The target is a peptidoglycan binding-like domain-containing protein from Streptomyces.

Target sequence: MAQGPDDICNFTDSRPTLQRGSSGAAVQQAQCYLNQAIGAGLDEDGDFGRLTQSATRDFQRCAGIVVDGRIGAQTWSFLSFWANAPGAPFC

Starting minibinder: EERRKLNEIFGIAQEMVDKNIADEEAQKLALEAVESFLKGGPPPPIKFVSKKPASPDGRDKALDEFLDEIERKYGIDVSWIRKFFKR

Predicted complex (target, then binder):
Amino acid sequence: MAQGPDDICNFTDSRPTLQRGSSGAAVQQAQCYLNQAIGAGLDEDGDFGRLTQSATRDFQRCAGIVVDGRIGAQTWSFLSFWANAPGAPFC
Amino acid sequence: EERRKLNEIFGIAQEMVDKNIADEEAQKLALEAVESFLKGGPPPPIKFVSKKPASPDGRDKALDEFLDEIERKYGIDVSWIRKFFKR
């Protein structure tokens, strides 16, 4: 599913690589996805800090993908899938 | 455990898309990986090696055939996965 008005998170459709120290609308998108996918409870403030990094690792561990705390193409794909999936949070 | 099944199937589907998989050998390996996972075994390592360039139509057909077989053999609802890739 491409980013669009049916996406539960609508900050940006950009998919840059994110990591500790990143900022901006793409970080807000990732925080929103993490909140939806695993109930992370993050402020969607656009600042990729320690809490966002920890939630990213938690999600990666649950999804069985590389656990590096960075959001690359693989993590974006799994996040957008599970954030929009029907039902309870994935993990 | 339906979410774990969908997560594994989605991961395989994403890999097929990323590698432009259209060949029958790769499709068979993907189906065998799903079967092994569903029987409680470890998923076998999947290394998609394309022997020929795949067109977007060939890749999309291969993905659709993979998902069709999953639905047919195991009765797993993969409609959300299809929608994600805009089949």

All structures and binding effects described here are computed predictions, and none has been measured.

Variant N7L is predicted to bind more loosely than the baseline, meaning the best design so far, which for now is the starting sequence. In the binder's first helix, N7 hydrogen bonds to the target's W82 and A63 backbone while resting against F78, W82 and F90. Leucine touches target F81, W82 and F90 but can form neither bond. The binder also shifts, and its R3 and L6 lose contact with target W82, which suggests that the asparagine helps position the helix. N7 stays.

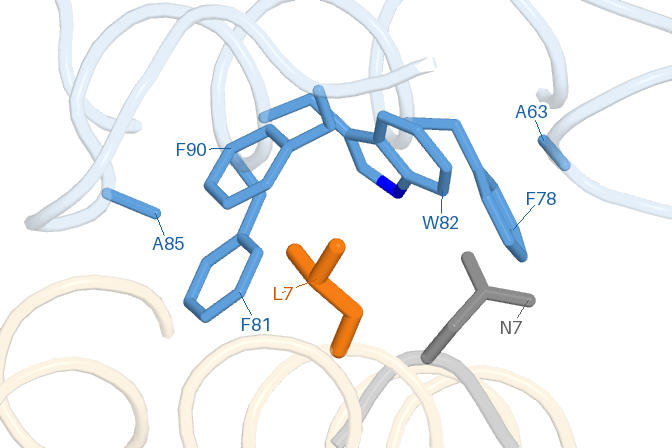
N7L near target A63, F78 and W82, with the old side chain in gray, the new one in orange and target residues in blue. These views use one predicted model apiece and draw its polar contacts as dashes; a bond that most other predictions lack is treated as absent in the text.

Carrying K83G, the binder is expected to bind about as well as the baseline. K83, in the binder's fourth helix, leans on target M1, while glycine makes no lasting contact. That interaction appears to contribute little, and the change is not kept.

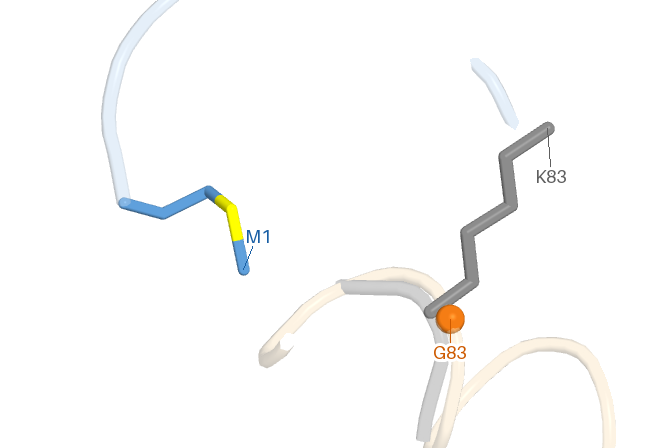
K83G beside target M1.

With R3W, predicted binding improves on the baseline. Near the start of the binder's first helix, R3 lies against target W82 and F90 and hydrogen bonds to the P89 backbone. Tryptophan gives up that bond, keeps both aromatic neighbors and reaches target C91. Binder N7 also settles against target A63, and binder W80 gains a hydrogen bond to the target's F81 backbone. A broad ring probably suits this largely nonpolar patch better than a flexible, charged chain. R3W joins the baseline.

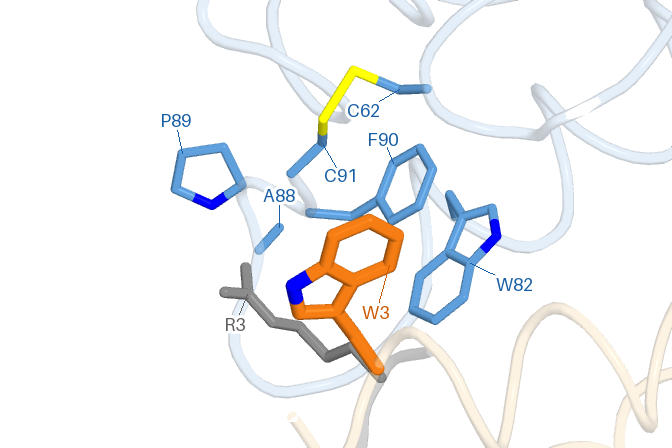
R3W among target W82, P89, F90 and C91.

Variant I81Y is modelled as a far looser binder than the new baseline. Both side chains meet target F81 from the binder's fourth helix. With tyrosine present, however, binder L6 loses its own contact with that ring, although binder W3 picks up target A63. Tyrosine may be too bulky for the space, but the contacts alone do not explain so large a drop.

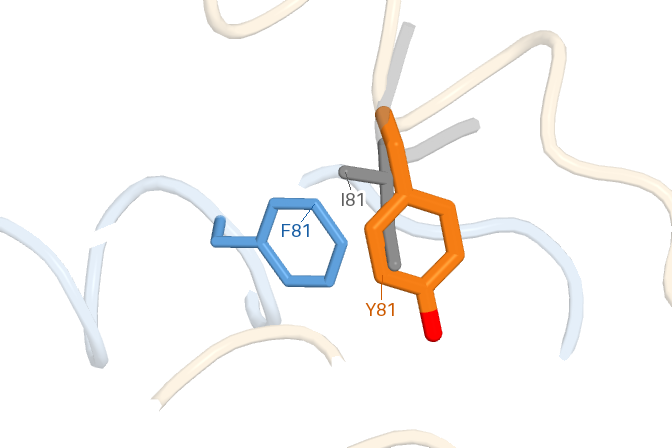
I81Y next to target F81.

Carrying F10V, the binder is predicted to bind far worse than the baseline. F10 extends from the binder's first helix to target S77, F78 and F81. The valine variant cannot be placed reliably on the target, so its contacts are unknown. A short, branched side chain presumably cannot span the surface that the ring covers.

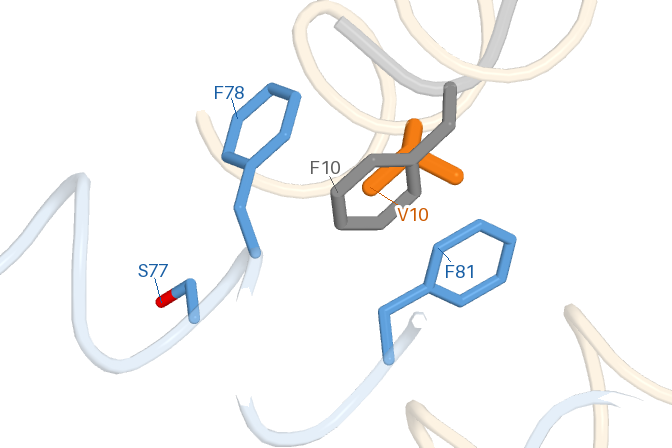
F10V with target S77, F78 and F81.

With L6W, computed binding weakens relative to the baseline. L6, also in the binder's first helix, nestles against target F81 and W82, whereas tryptophan leaves both and touches P86. Binder F84 gains contact with target M1, but binder N7 loses its packing against target A63, and binder W80 loses its hydrogen bond. The larger side chain seems not to fit where leucine sits.

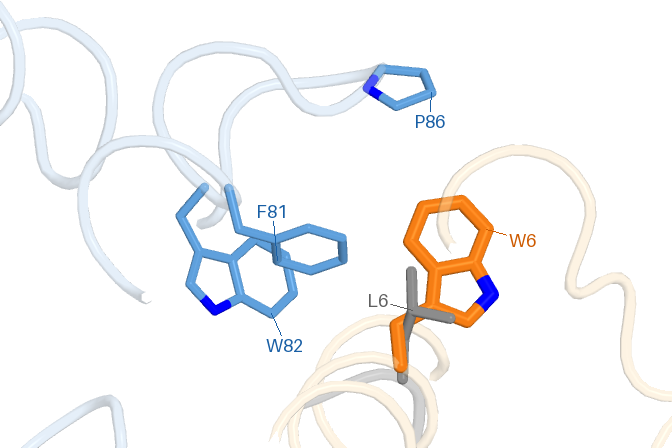
L6W near target F81, W82 and P86.

Variant W3A is expected to bind more loosely than the baseline. The binder's tryptophan covers target W82, F90 and C91, while alanine reaches only W82. This supports the idea that position 3 earns its place by covering a wide nonpolar surface, and W3 is retained.

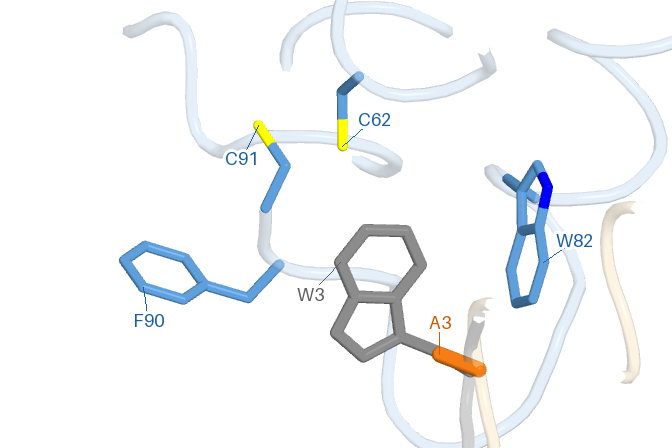
W3A alongside target W82, F90 and C91.

Carrying F84I, the binder is predicted to bind far worse than the baseline. F84, in the binder's fourth helix, lies across target S80 and F81, and isoleucine keeps only F81. The first helix's contacts change too: binder L6 leaves target F81 and W82, binder W3 trades target C91 for F81 and A85, and binder R4 gains a hydrogen bond to the target's C62 backbone. Replacing the flat ring with a branched chain may unsettle how both helices sit.

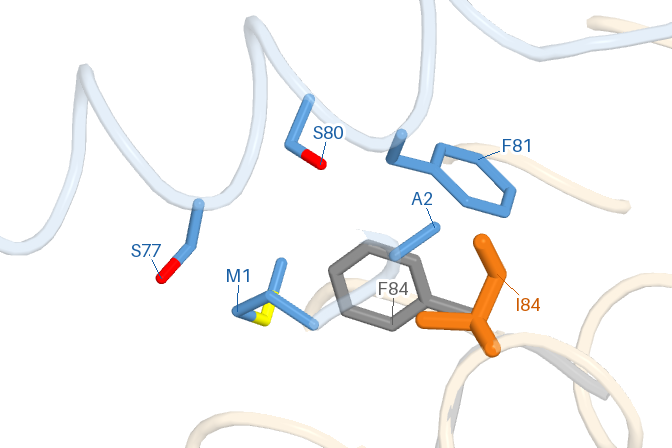
F84I near target M1, S80 and F81.

With N7T, modelled binding is weaker than the baseline's. Threonine still touches target F78 and W82 and even hydrogen bonds to W82, but it loses both the bond and the packing with A63. Binder L6 again comes away from target F81 and W82, while binder W3 moves from target C91 to F81 and A85. Polarity alone seems insufficient without the reach to the target's backbone.

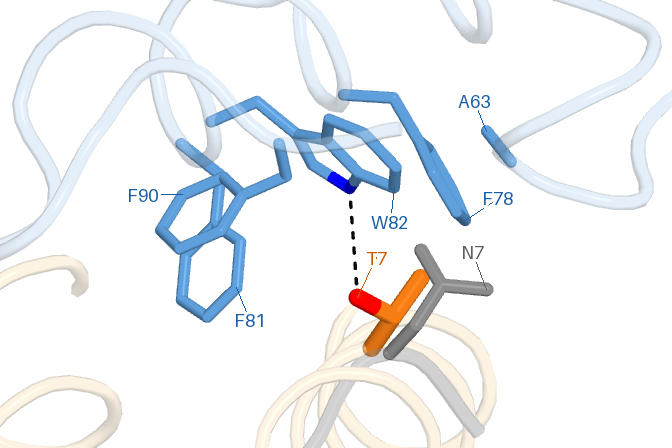
N7T among target A63, F78 and W82.

Variant F84N is predicted to be a looser binder than the baseline. Asparagine keeps the contact with target F81 but not S80. Binder L6 loses target F81, binder Q14 in the first helix loses its hydrogen bond to target S77, and binder W80 loses its bond as well. A small polar amide is probably a poor substitute for the ring's packing surface.

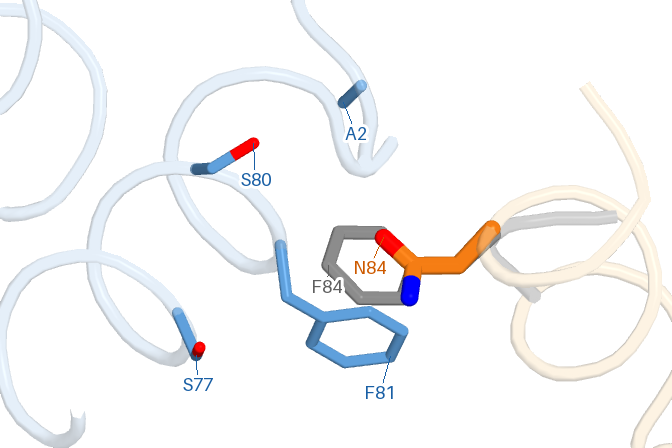
F84N beside target S77, S80 and F81.

Carrying F84A, the binder is expected to bind worse than the baseline. Alanine likewise touches target F81 and misses S80. Also gone are binder L6's contact with target F81, binder N7's packing against target A63 and binder W80's hydrogen bond. The phenylalanine thus appears to support contacts beyond its own.

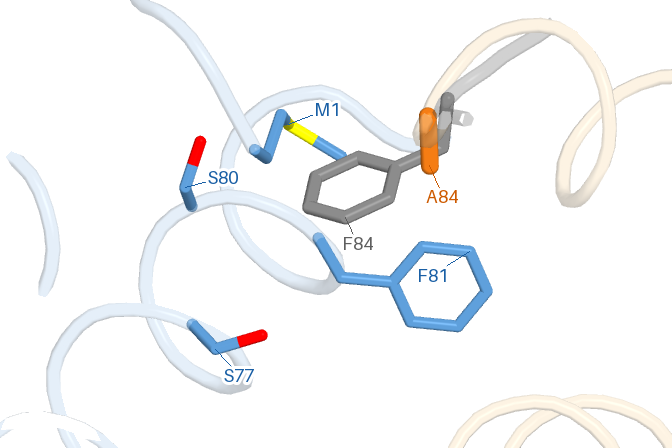
F84A with target S80 and F81.

With L6F, predicted binding falls below the baseline. Where the binder's leucine meets both target F81 and W82, phenylalanine meets only W82, and binder W80 no longer bonds to the target's F81 backbone. Taken with L6W, this suggests that leucine's shape fits here better than a ring, despite the aromatic neighbors.

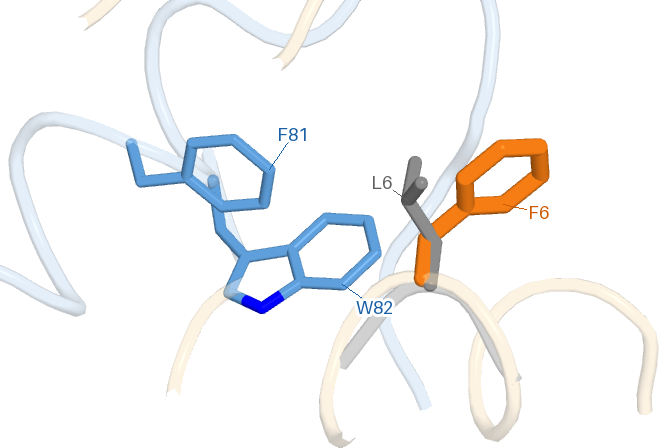
L6F next to target F81 and W82.

Variant F10A is computed to bind far more loosely than the baseline. It removes the binder ring that lies against target S77, F78 and F81, and no dependable bound arrangement emerges. As with valine, lost nonpolar coverage is the likely cause.

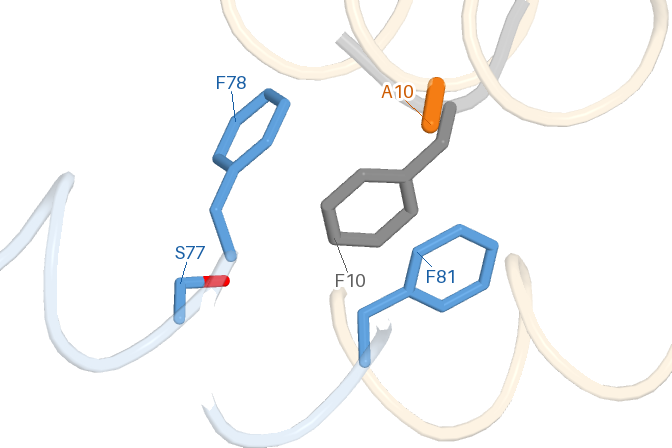
F10A near target S77, F78 and F81.

Carrying F84S, the binder is predicted to bind worse than the baseline. Serine retains target F81 and loses S80, while binder L6's contact and binder W80's hydrogen bond with target F81 both disappear. Every replacement for binder F84 gives up target S80, pointing to the value of the ring's reach. That shared loss does not explain why isoleucine fares worst.

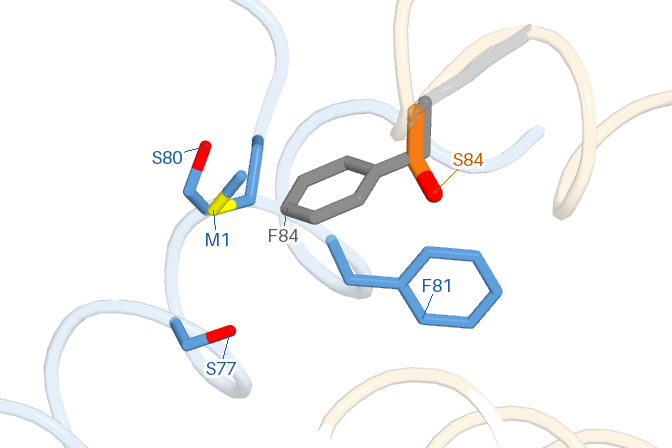
F84S alongside target S80 and F81.

With F10N, modelled binding drops far below the baseline. A polar amide replaces the binder ring that covers target S77, F78 and F81, and the resulting complex is too uncertain to read contacts from. Smaller side chains fare badly here whether polar or nonpolar, so size and ring shape probably both matter.

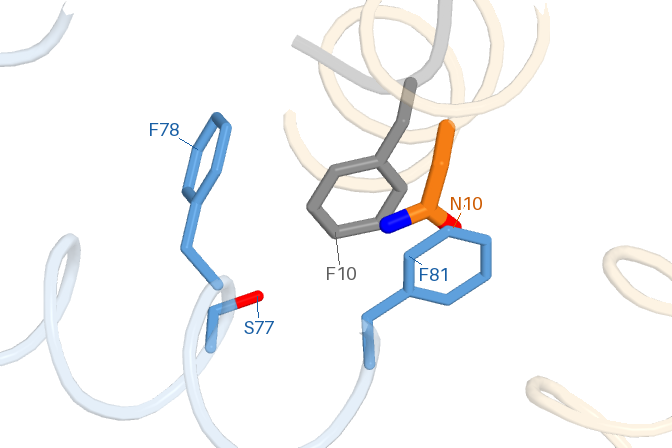
F10N beside target S77, F78 and F81.

Variant N7Q is predicted to bind far more loosely than the baseline. Glutamine offers the same amide that binder N7 uses to bond with target A63 and W82, on a chain one carbon longer. That extra length may push the amide out of register, though there is no trustworthy placement of this variant to confirm it.

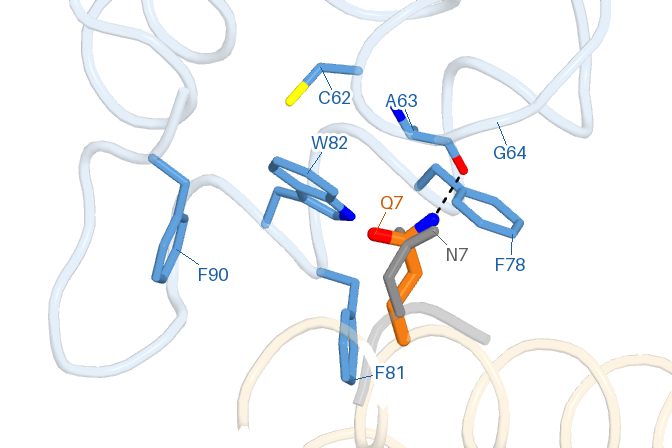
N7Q near target A63, G64, F78 and W82.

Carrying N7V, the binder is expected to bind worse than the baseline. Valine preserves packing with target F78 and W82 but loses A63 and both hydrogen bonds. Binder W3 and L6 change contacts just as they do with threonine. Across the changes at position 7, asparagine seems to offer the best combination of length and bonding groups.

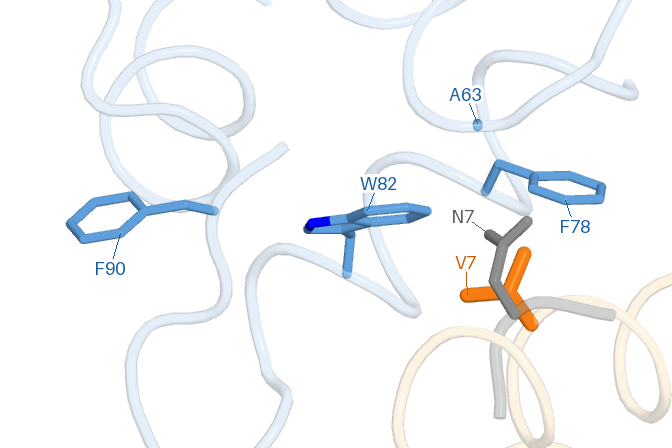
N7V with target A63, F78 and W82.

With D57E, predicted binding improves on the baseline. The change lengthens an acidic side chain in the binder's third helix while preserving its charge. Neither residue makes a persistent contact with the target, so the contacts do not explain the gain. Glutamate generally favors helices more than aspartate does, which might help the fold. D57E is carried forward alongside R3W.

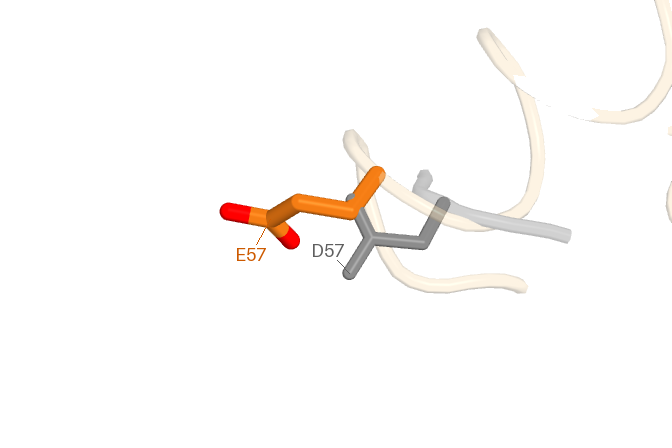
D57E on the binder, with no target residue close enough to draw.

Variant A26N is predicted to bind more tightly than this updated baseline. It swaps a methyl group for a polar amide side chain in the binder's second helix. Neither engages the target consistently, leaving the improvement unexplained. A26N is kept.

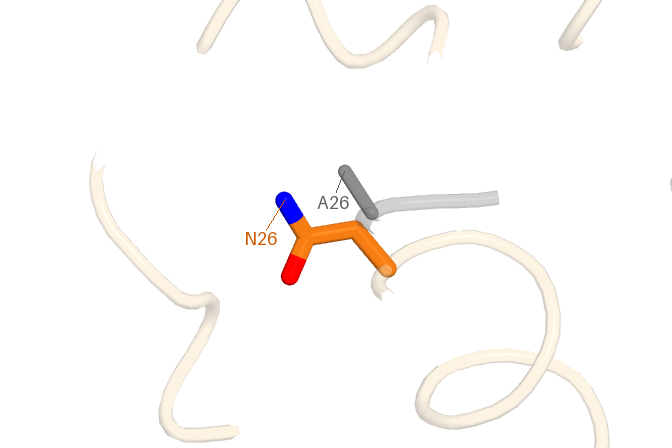
A26N on the binder, with no target residue near enough to show.

The best design overall is R3W+A26N+D57E. It is predicted to bind far better than the start, and its interface is modelled with confidence.

Final sequence: EEWRKLNEIFGIAQEMVDKNIADEENQKLALEAVESFLKGGPPPPIKFVSKKPASPEGRDKALDEFLDEIERKYGIDVSWIRKFFKR

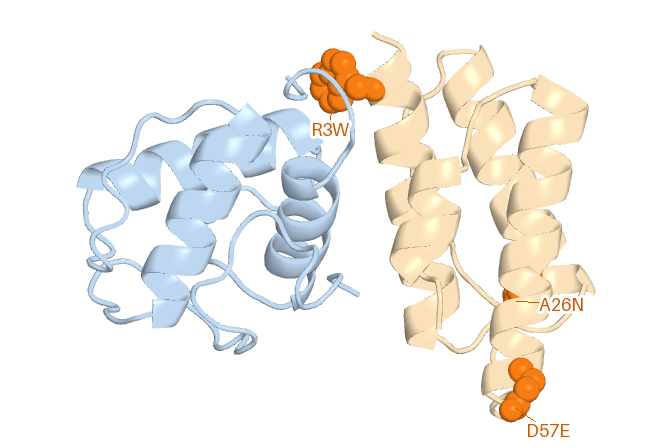
The whole final complex, with the target in pale blue, the binder in pale orange and the side chains changed by R3W+A26N+D57E as orange spheres.

The predictions favor a binder that covers the target's aromatic residues F78, F81, W82 and F90 using its first and fourth helices. In the first helix, that means a broad tryptophan at position 3 over target C62, W82, F90 and C91, a leucine at 6 against target F81 and W82, and a phenylalanine at 10 across target S77, F78 and F81. Position 7 favors asparagine, which hydrogen bonds to both the target's A63 backbone and W82. In the fourth helix, isoleucine is preferred to tyrosine at 81, and position 84 favors phenylalanine, which in the final model lies against target M1, S80 and F81 and shares a backbone hydrogen bond with M1.

Binder Q14 bonds to target S77, and binder W80 spreads over target F81, N84, A85 and P86, but neither is varied, so their preferences remain untested. Binder position 83 tolerates glycine, while E57 and N26 are favored without direct contact.

The changes to avoid, according to the predictions, are shrinking binder F10 or F84, cutting W3 back to alanine, putting aromatic rings in place of L6 or I81, and altering the length or hydrogen bonding of N7, even with a relative as close as glutamine.